# Minibinder replacements against a Lineus longissimus dihydrofolate reductase-like protein

The binder covered a surface of helix, strand and loop on dihydrofolate reductase-like isoform X1 from Lineus longissimus, where aromatic and aliphatic side chains lay among polar ones. Every structure and reported effect here was computed, not measured.

Target sequence: MEGIIQPFSVMVAVCRNRGIGYKGELPWPHFKSDYEYLTATVNRCQPGKQNAIICGRHTWFDTGDGKNNTARYNIVISKTLSSYFSSQAPEGSNYLVPSLHDALVHASNLDYIENIWIFGGEGVYEGAIKHPMCQKIYITRIEADFEADRFFPEFENDYELTDDPAGVLTQVERGVTVKFEVYQRKQKQLL

Starting binder: MLRPSDVDETDARLLVGFMQSRYRAHLARGGNLASFERALRRRYRANGVDPELIDQLWDRFEAAQ

In silico complex, binder last:
Amino acid sequence: MEGIIQPFSVMVAVCRNRGIGYKGELPWPHFKSDYEYLTATVNRCQPGKQNAIICGRHTWFDTGDGKNNTARYNIVISKTLSSYFSSQAPEGSNYLVPSLHDALVHASNLDYIENIWIFGGEGVYEGAIKHPMCQKIYITRIEADFEADRFFPEFENDYELTDDPAGVLTQVERGVTVKFEVYQRKQKQLL
Amino acid sequence: MLRPSDVDETDARLLVGFMQSRYRAHLARGGNLASFERALRRRYRANGVDPELIDQLWDRFEAAQ
Repeated sequence: MEGIIQPFSVMVAVCRNRGIGYKGELPWPHFKSDYEYLTATVNRCQPGKQNAIICGRHTWFDTGDGKNNTARYNIVISKTLSSYFSSQAPEGSNYLVPSLHDALVHASNLDYIENIWIFGGEGVYEGAIKHPMCQKIYITRIEADFEADRFFPEFENDYELTDDPAGVLTQVERGVTVKFEVYQRKQKQLL
Repeated sequence: MLRPSDVDETDARLLVGFMQSRYRAHLARGGNLASFERALRRRYRANGVDPELIDQLWDRFEAAQ
């Protein structure tokens, strides 16, 4: 069934080899600057609105306090579980869908959703960056080597680095450079 | 019916996480653990979740408290 899908963005953090995961966890230890940037960026919306977060079952995480989820609506992709579980949580709601397409359609049809964010994992990212409505990639570069078994796909053929002030920040944490970049889809490929 | 054999470790962690999120909301509305358990078990049985799986998920949720 065809649905209307609104523009959306990807949020990802990578180490040097484009690693995003290792044995079901992040390849690197906790970086506060990355977490603060992610939180500030994905929660930014107009009063009375929320943002949607779309992720696969391996990527879902609990923010831990529920009350800070008022700006976010969580959509989790699971073909098996979506057949059995409705998302009925009142606050910090989690909604199960069987596919990325279904997630995008669901989020796009909610009038109170301002921004749609893709959080991964590997397969979700691959589907997302190939989608014509994917407009921007917010990528945090953890500039160090870490072992990884999940990777963010190559994307620079279709996306170009912006000079967005938010996407040119650099921090140093634990001796590691953390660089925040924003890429946007090259205009001619949308036609 | 969703059975224990249909759920891997990742699914189990996800479902327990959902239970924790719902429990926090339940407490915020004046509920307690006992009323949460009754509501949760009723809902999961109605959705077609095998009672054995419900027991396994509840045990994990309770142990994580």

The binder's first helix lay across target Arg57, Trp60, Val76, Leu81, Asn94 and Leu96, while its second helix and loops met target Tyr84 and Phe85. All replacements were in the binder. Each candidate was built on and compared with the reference, the best design up to that point.

## Candidate 1

Arginine 22 to asparagine with arginine 24 to histidine had essentially no predicted effect on binding. Arg22 had rested against target Gln88, whereas Asn22 only grazed target Ala89 and Gly92. Position 24 stayed peripheral, suggesting that neither arginine was essential here.

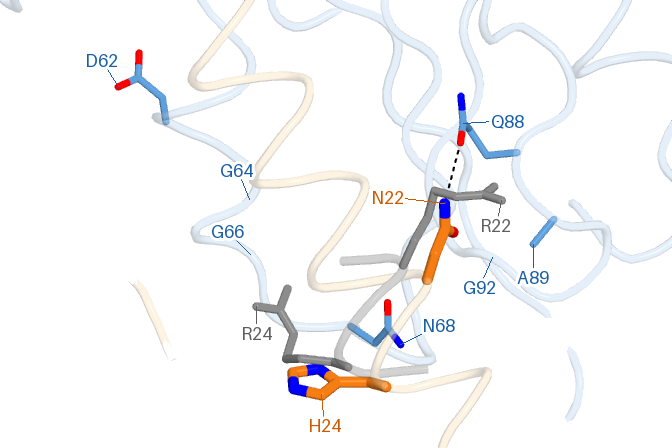
Replacements at binder positions 22 and 24 near target Asp62, Asn68 and Gln88, with old side chains gray, new ones orange and target residues blue. In every panel, a dashed line is a polar contact in that particular model; only those that persist from model to model count as bonds in the text.

## Candidate 2

Swapping aspartate 11 to glutamate and arginine 22 to lysine gave a weaker predicted binder. The longer Glu11 kept the salt bridge to target Arg57 and the contact with target Leu81, while Lys22 only brushed target Gln88 and nearby loop residues. With both charges conserved, the contacts offered no clear explanation.

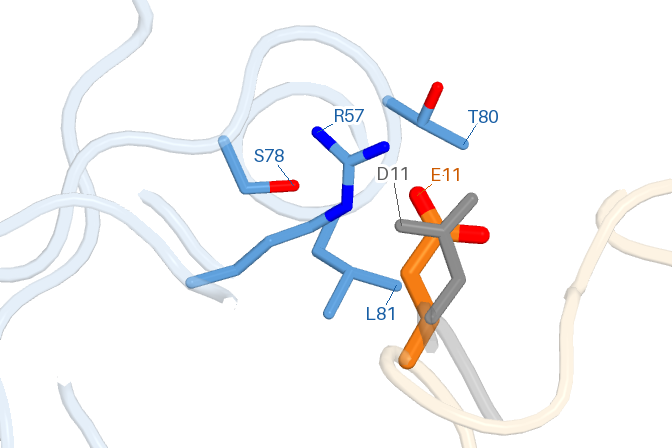
Aspartate 11 to glutamate, with target Arg57 and Leu81.

## Candidate 3

After arginine 22 to alanine and arginine 38 to alanine, the complex was predicted to form about as readily. Ala22 touched target Glu91 in place of Gln88, and position 38 had no lasting target contact in either form. Both long cationic side chains seemed dispensable.

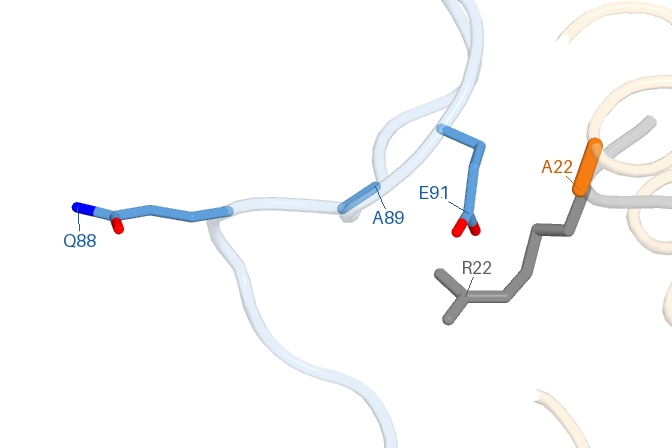
Arginine 22 to alanine, with target Gln88, Ala89 and Glu91.

## Candidate 4

Introducing phenylalanine 18 to valine and serine 21 to threonine weakened predicted binding. Val18 retained target Asn94 and Leu96 but no longer reached target Trp60 or Val76. Thr21 gained a hydrogen bond to target Asn94, which may not have compensated for so short a side chain at 18.

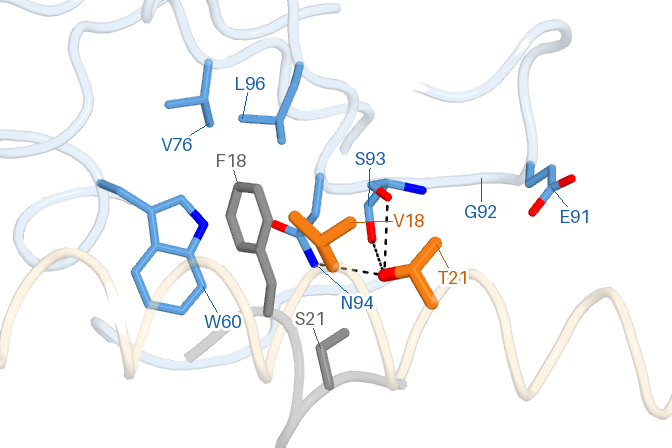
Phenylalanine 18 to valine and serine 21 to threonine, with target Trp60, Val76, Asn94 and Leu96.

## Candidate 5

For aspartate 6 to asparagine with leucine 14 to arginine, predicted binding was much lower, and the binder could not be placed reliably. Asp6 had made no stable contact, but Leu14 had nestled against target Trp60 and Val76. Putting a charge into that nonpolar patch was the likelier cause.

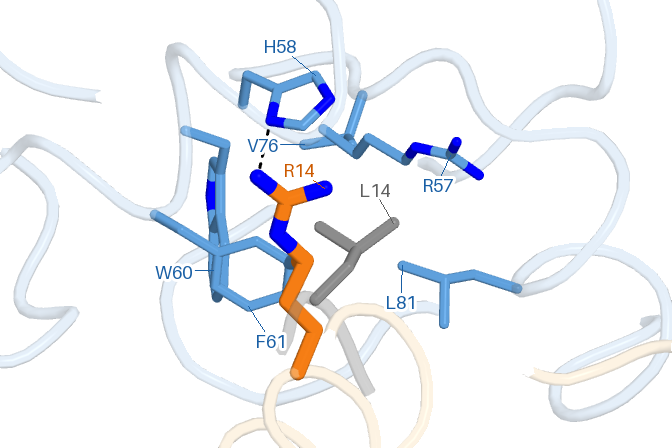
Leucine 14 to arginine, with target Trp60, Val76 and Leu81.

## Candidate 6

With leucine 2 to histidine and asparagine 47 to aspartate in place, modelled engagement of the target was worse. His2 lost the leucine's contacts with target Tyr84 and Phe85. Asp47, lacking an amide donor, lost the hydrogen bond to the target Tyr84 backbone. Either loss could have mattered.

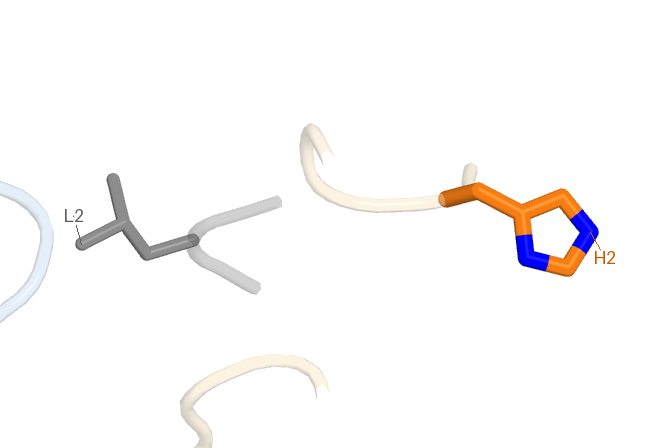
Leucine 2 to histidine, with the old binder overlaid on the new pose and no target residue close enough to draw.

## Candidate 7

Phenylalanine 18 to leucine with serine 21 to aspartate had a favorable predicted effect. Leu18 kept only target Asn94 and Leu96, as valine had. Where Ser21 had scarcely touched, Asp21 hydrogen-bonded to target Asn94 and the backbone of target Ser93 and Asn94. Backbone amides suit a carboxylate, which plausibly helped, although neither replacement was tested alone. Binder Leu57 also gained contact with target Phe85. This candidate became the reference.

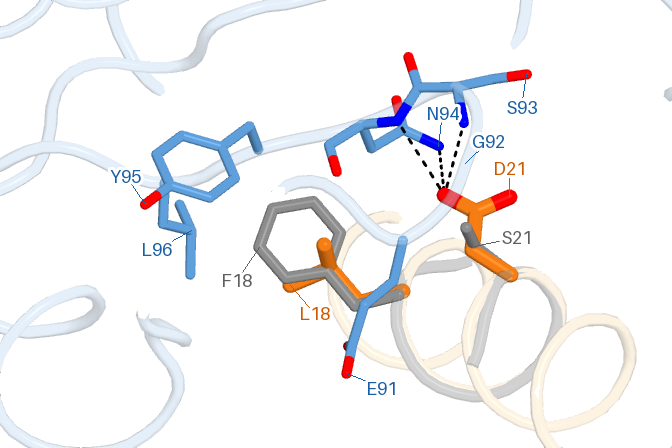
Phenylalanine 18 to leucine and serine 21 to aspartate near target Ser93, Asn94 and Leu96, with the old binder overlaid on the new pose.

## Candidate 8

Exchanging arginine 13 to glutamate and leucine 15 to methionine left a far weaker predicted binder. Met15 kept target Phe85 and added target Leu81, but Glu13 met target Phe61 instead of Trp60. Arginine can lie favorably against an indole ring, so its removal may have been costly.

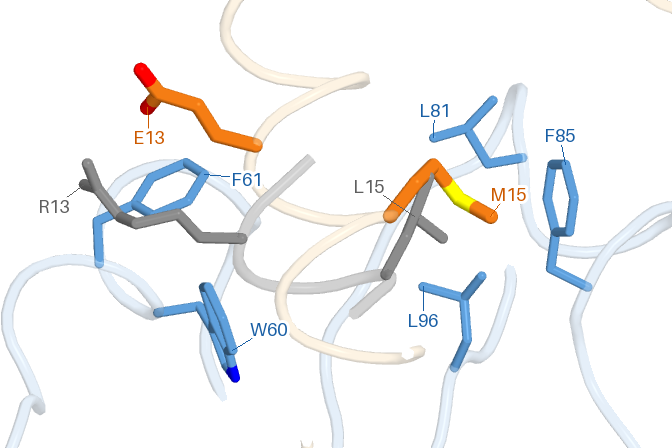
Arginine 13 to glutamate and leucine 15 to methionine, with target Trp60, Phe61, Leu81 and Phe85.

## Candidate 9

With leucine 15 to isoleucine and asparagine 47 to phenylalanine, the complex was expected to form about as readily. Ile15 still met target Phe85. Phe47 gave up the backbone hydrogen bond but stayed against target Tyr84, so aromatic contact perhaps substituted for it. The reference was retained.

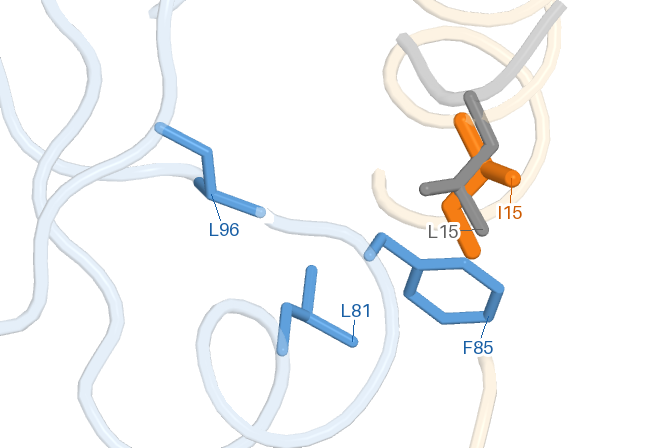
Leucine 15 to isoleucine, with target Leu81, Phe85 and Leu96.

## Candidate 10

Adding arginine 22 to serine and valine 49 to glutamine made predicted binding much weaker, with no dependable pose. In this reference, Arg22 formed a salt bridge with target Glu91 and hydrogen-bonded to the target Phe85 backbone, while Val49 sat against target Tyr84 and Phe85. Since small residues had been tolerated at 22 earlier, suspicion fell more on the polar glutamine beside those rings.

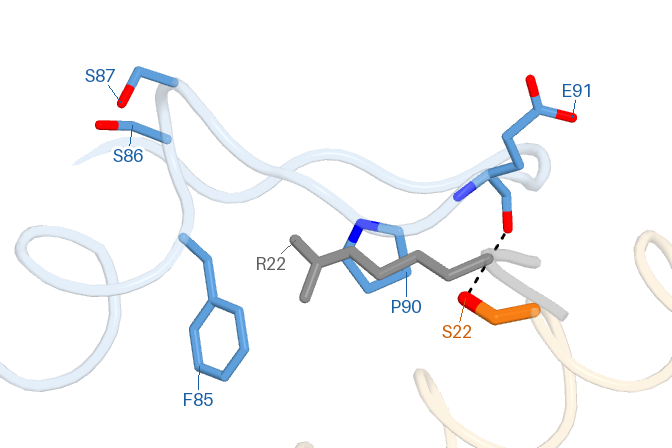
Arginine 22 to serine, with target Phe85 and Glu91.

## Candidate 11

For arginine 13 to leucine with leucine 57 to proline, computed binding fell sharply and the placement was uncertain. The original residues had contacted target Trp60 and Phe85, respectively. Proline may also have disrupted the binder's third helix.

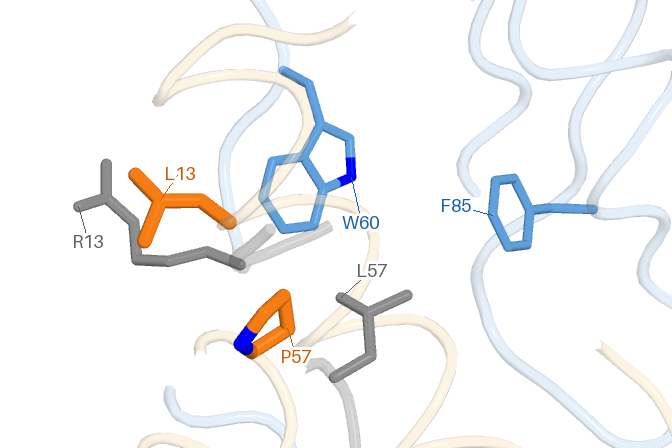
Arginine 13 to leucine and leucine 57 to proline, with target Trp60 and Phe85.

## Candidate 12

Carrying threonine 10 to valine and aspartate 21 to glutamine, the binder was predicted to engage the target far less well. Val10 made firmer contact, with target Arg57 and His58. Gln21 still bonded to target Asn94 but lost the backbone hydrogen bonds, and the shifted pose separated binder Leu57 from target Phe85. The aspartate had possibly helped fix the binder's position.

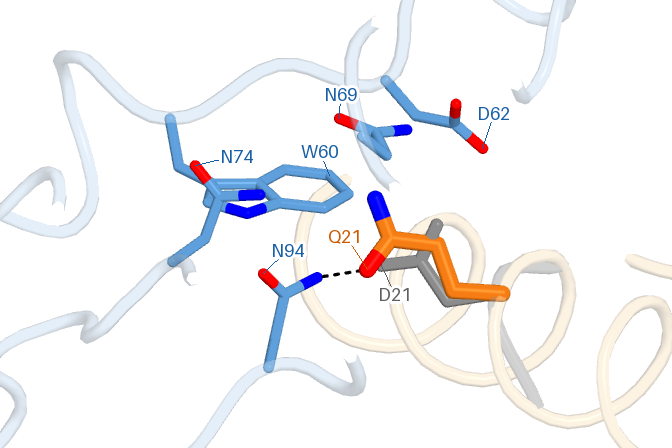
Aspartate 21 to glutamine near target Trp60, Asn74 and Asn94, with the old binder overlaid on the new pose.

## Candidate 13

The predicted effect of arginine 13 to asparagine with arginine 43 to tyrosine was strongly unfavorable. Asn13 traded target Trp60 for Phe61. Tyr43 reached target Phe85 but forfeited a hydrogen bond to the target Ser86 backbone. Binder Asp21 and Asn47 also lost bonds to the target backbone, suggesting a broadly loosened interface.

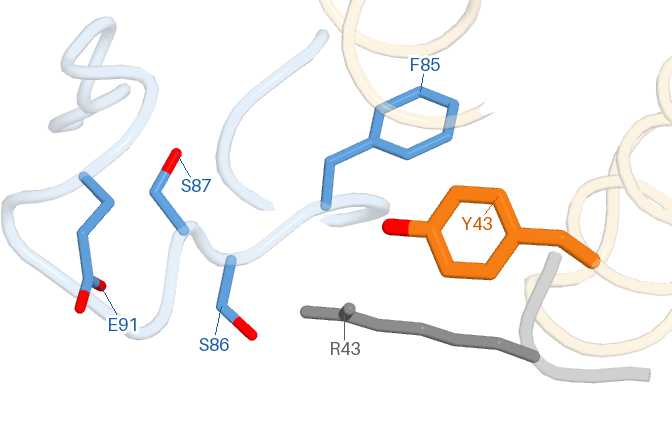
Arginine 43 to tyrosine, with target Phe85 and Ser86.

## Candidate 14

Swapping leucine 15 to valine and arginine 22 to leucine produced a stronger predicted binder. Val15 maintained contact with target Phe85. Leu22 surrendered the arginine's salt bridge and hydrogen bond and, in a shifted pose, settled against target Ser87, Gln88 and Ala89. Close fit to this loop may have outweighed an exposed charge pair, though the replacements were not separated. This became the reference.

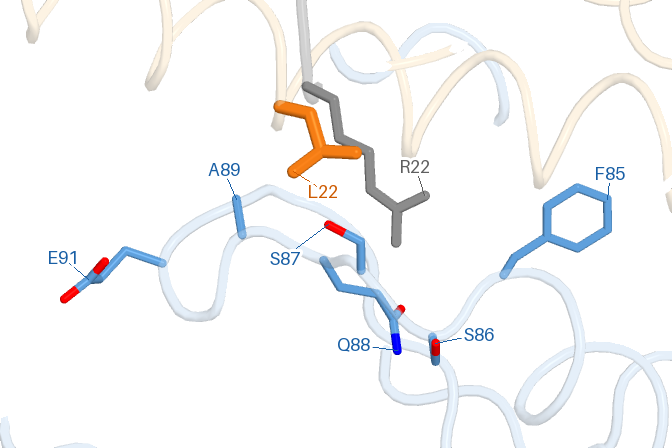
Arginine 22 to leucine, with target Ser87, Gln88, Ala89 and Glu91.

## Candidate 15

After aspartate 21 to glutamate and alanine 64 to glutamine, the complex was predicted to form less readily. Glu21 kept the backbone hydrogen bonds and added others to target Ser93 and Asn94, while position 64 stayed off the interface. Binder Asn47 lost its bond to target Ser86, but the contacts did not clearly explain the decline.

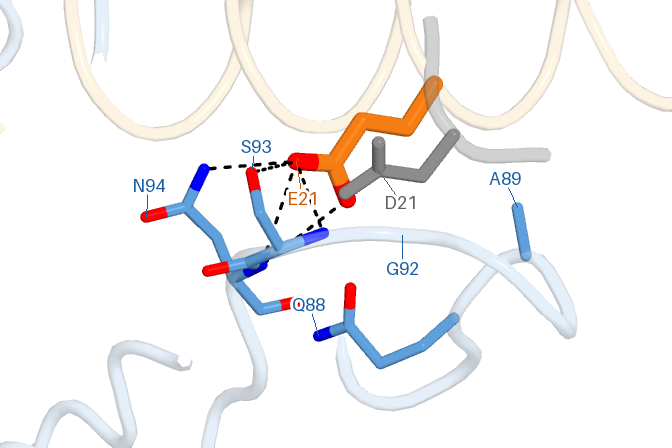
Aspartate 21 to glutamate, with target Gly92, Ser93 and Asn94.

## Candidate 16

Introducing arginine 13 to histidine and tyrosine 44 to asparagine greatly weakened predicted binding and left the pose unresolved. Arg13 had lain against target Trp60 and Tyr44 against target Phe85. Shortening both probably removed support from two aromatic sites at once.

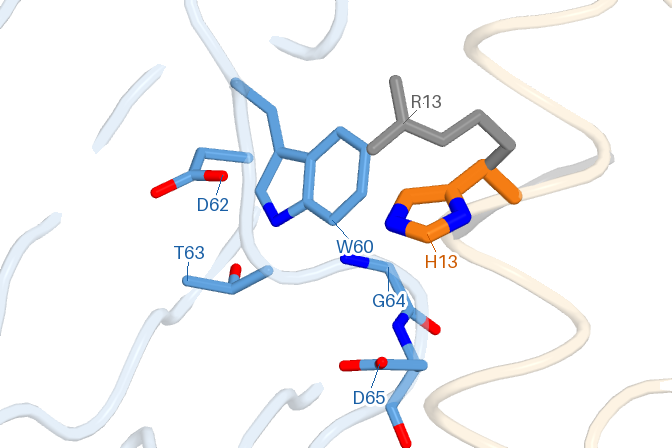
Arginine 13 to histidine near target Trp60 and Asp62, with the candidate overlaid on the earlier design's pose.

## Candidate 17

For glycine 17 to alanine with tryptophan 58 to phenylalanine, predicted binding was higher. Gly17 had only skimmed target Asn94, whereas the Ala17 methyl met target Trp60. Alanine also favors helices, so it may have helped twice over. Position 58 made no persistent target contact, but an internal contribution could not be excluded. Both replacements were kept.

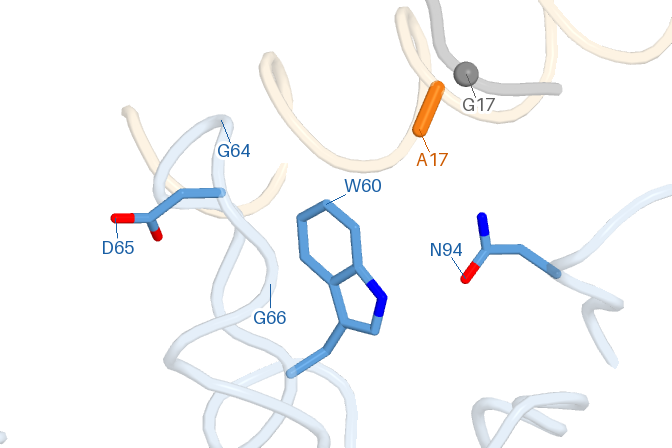
Glycine 17 to alanine, with target Trp60 and Asn94.

## What the predictions favored

Candidate 17 was the best overall, with a confidently modelled interface and far better predicted binding than the start. It carried Val15, Ala17, Leu18, Asp21, Leu22 and Phe58.

Final binder: MLRPSDVDETDARLVVALMQDLYRAHLARGGNLASFERALRRRYRANGVDPELIDQLFDRFEAAQ

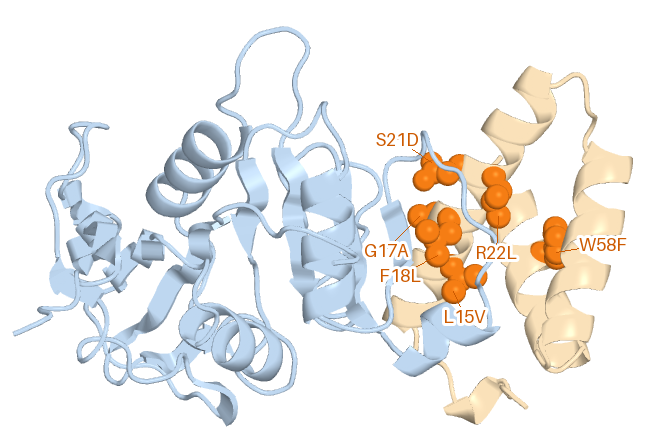
The final complex, with the target pale blue, the binder pale orange and side chains differing from the start as orange spheres.

The predictions favored covering two aromatic sites. At target Trp60, the binder used nonpolar Leu14, small Ala17 and Arg13; every candidate replacing that arginine fared far worse, though each carried a second replacement. At target Tyr84 and Phe85, they favored hydrophobic or aromatic side chains at binder positions 2, 15, 44, 49 and 57, with asparagine or phenylalanine tolerated at 47.

Around these sites, they favored binder Asp11 paired with target Arg57, Leu18 against target Leu96, the short carboxylate of Asp21 at the target Ser93 and Asn94 backbone, and Leu22 along the target Ser87 to Ala89 loop. With the caution that all replacements came in pairs, they argued against charged or polar residues at binder positions 2, 14 and 49, asparagine at 44, longer side chains at 21, and proline in the third helix.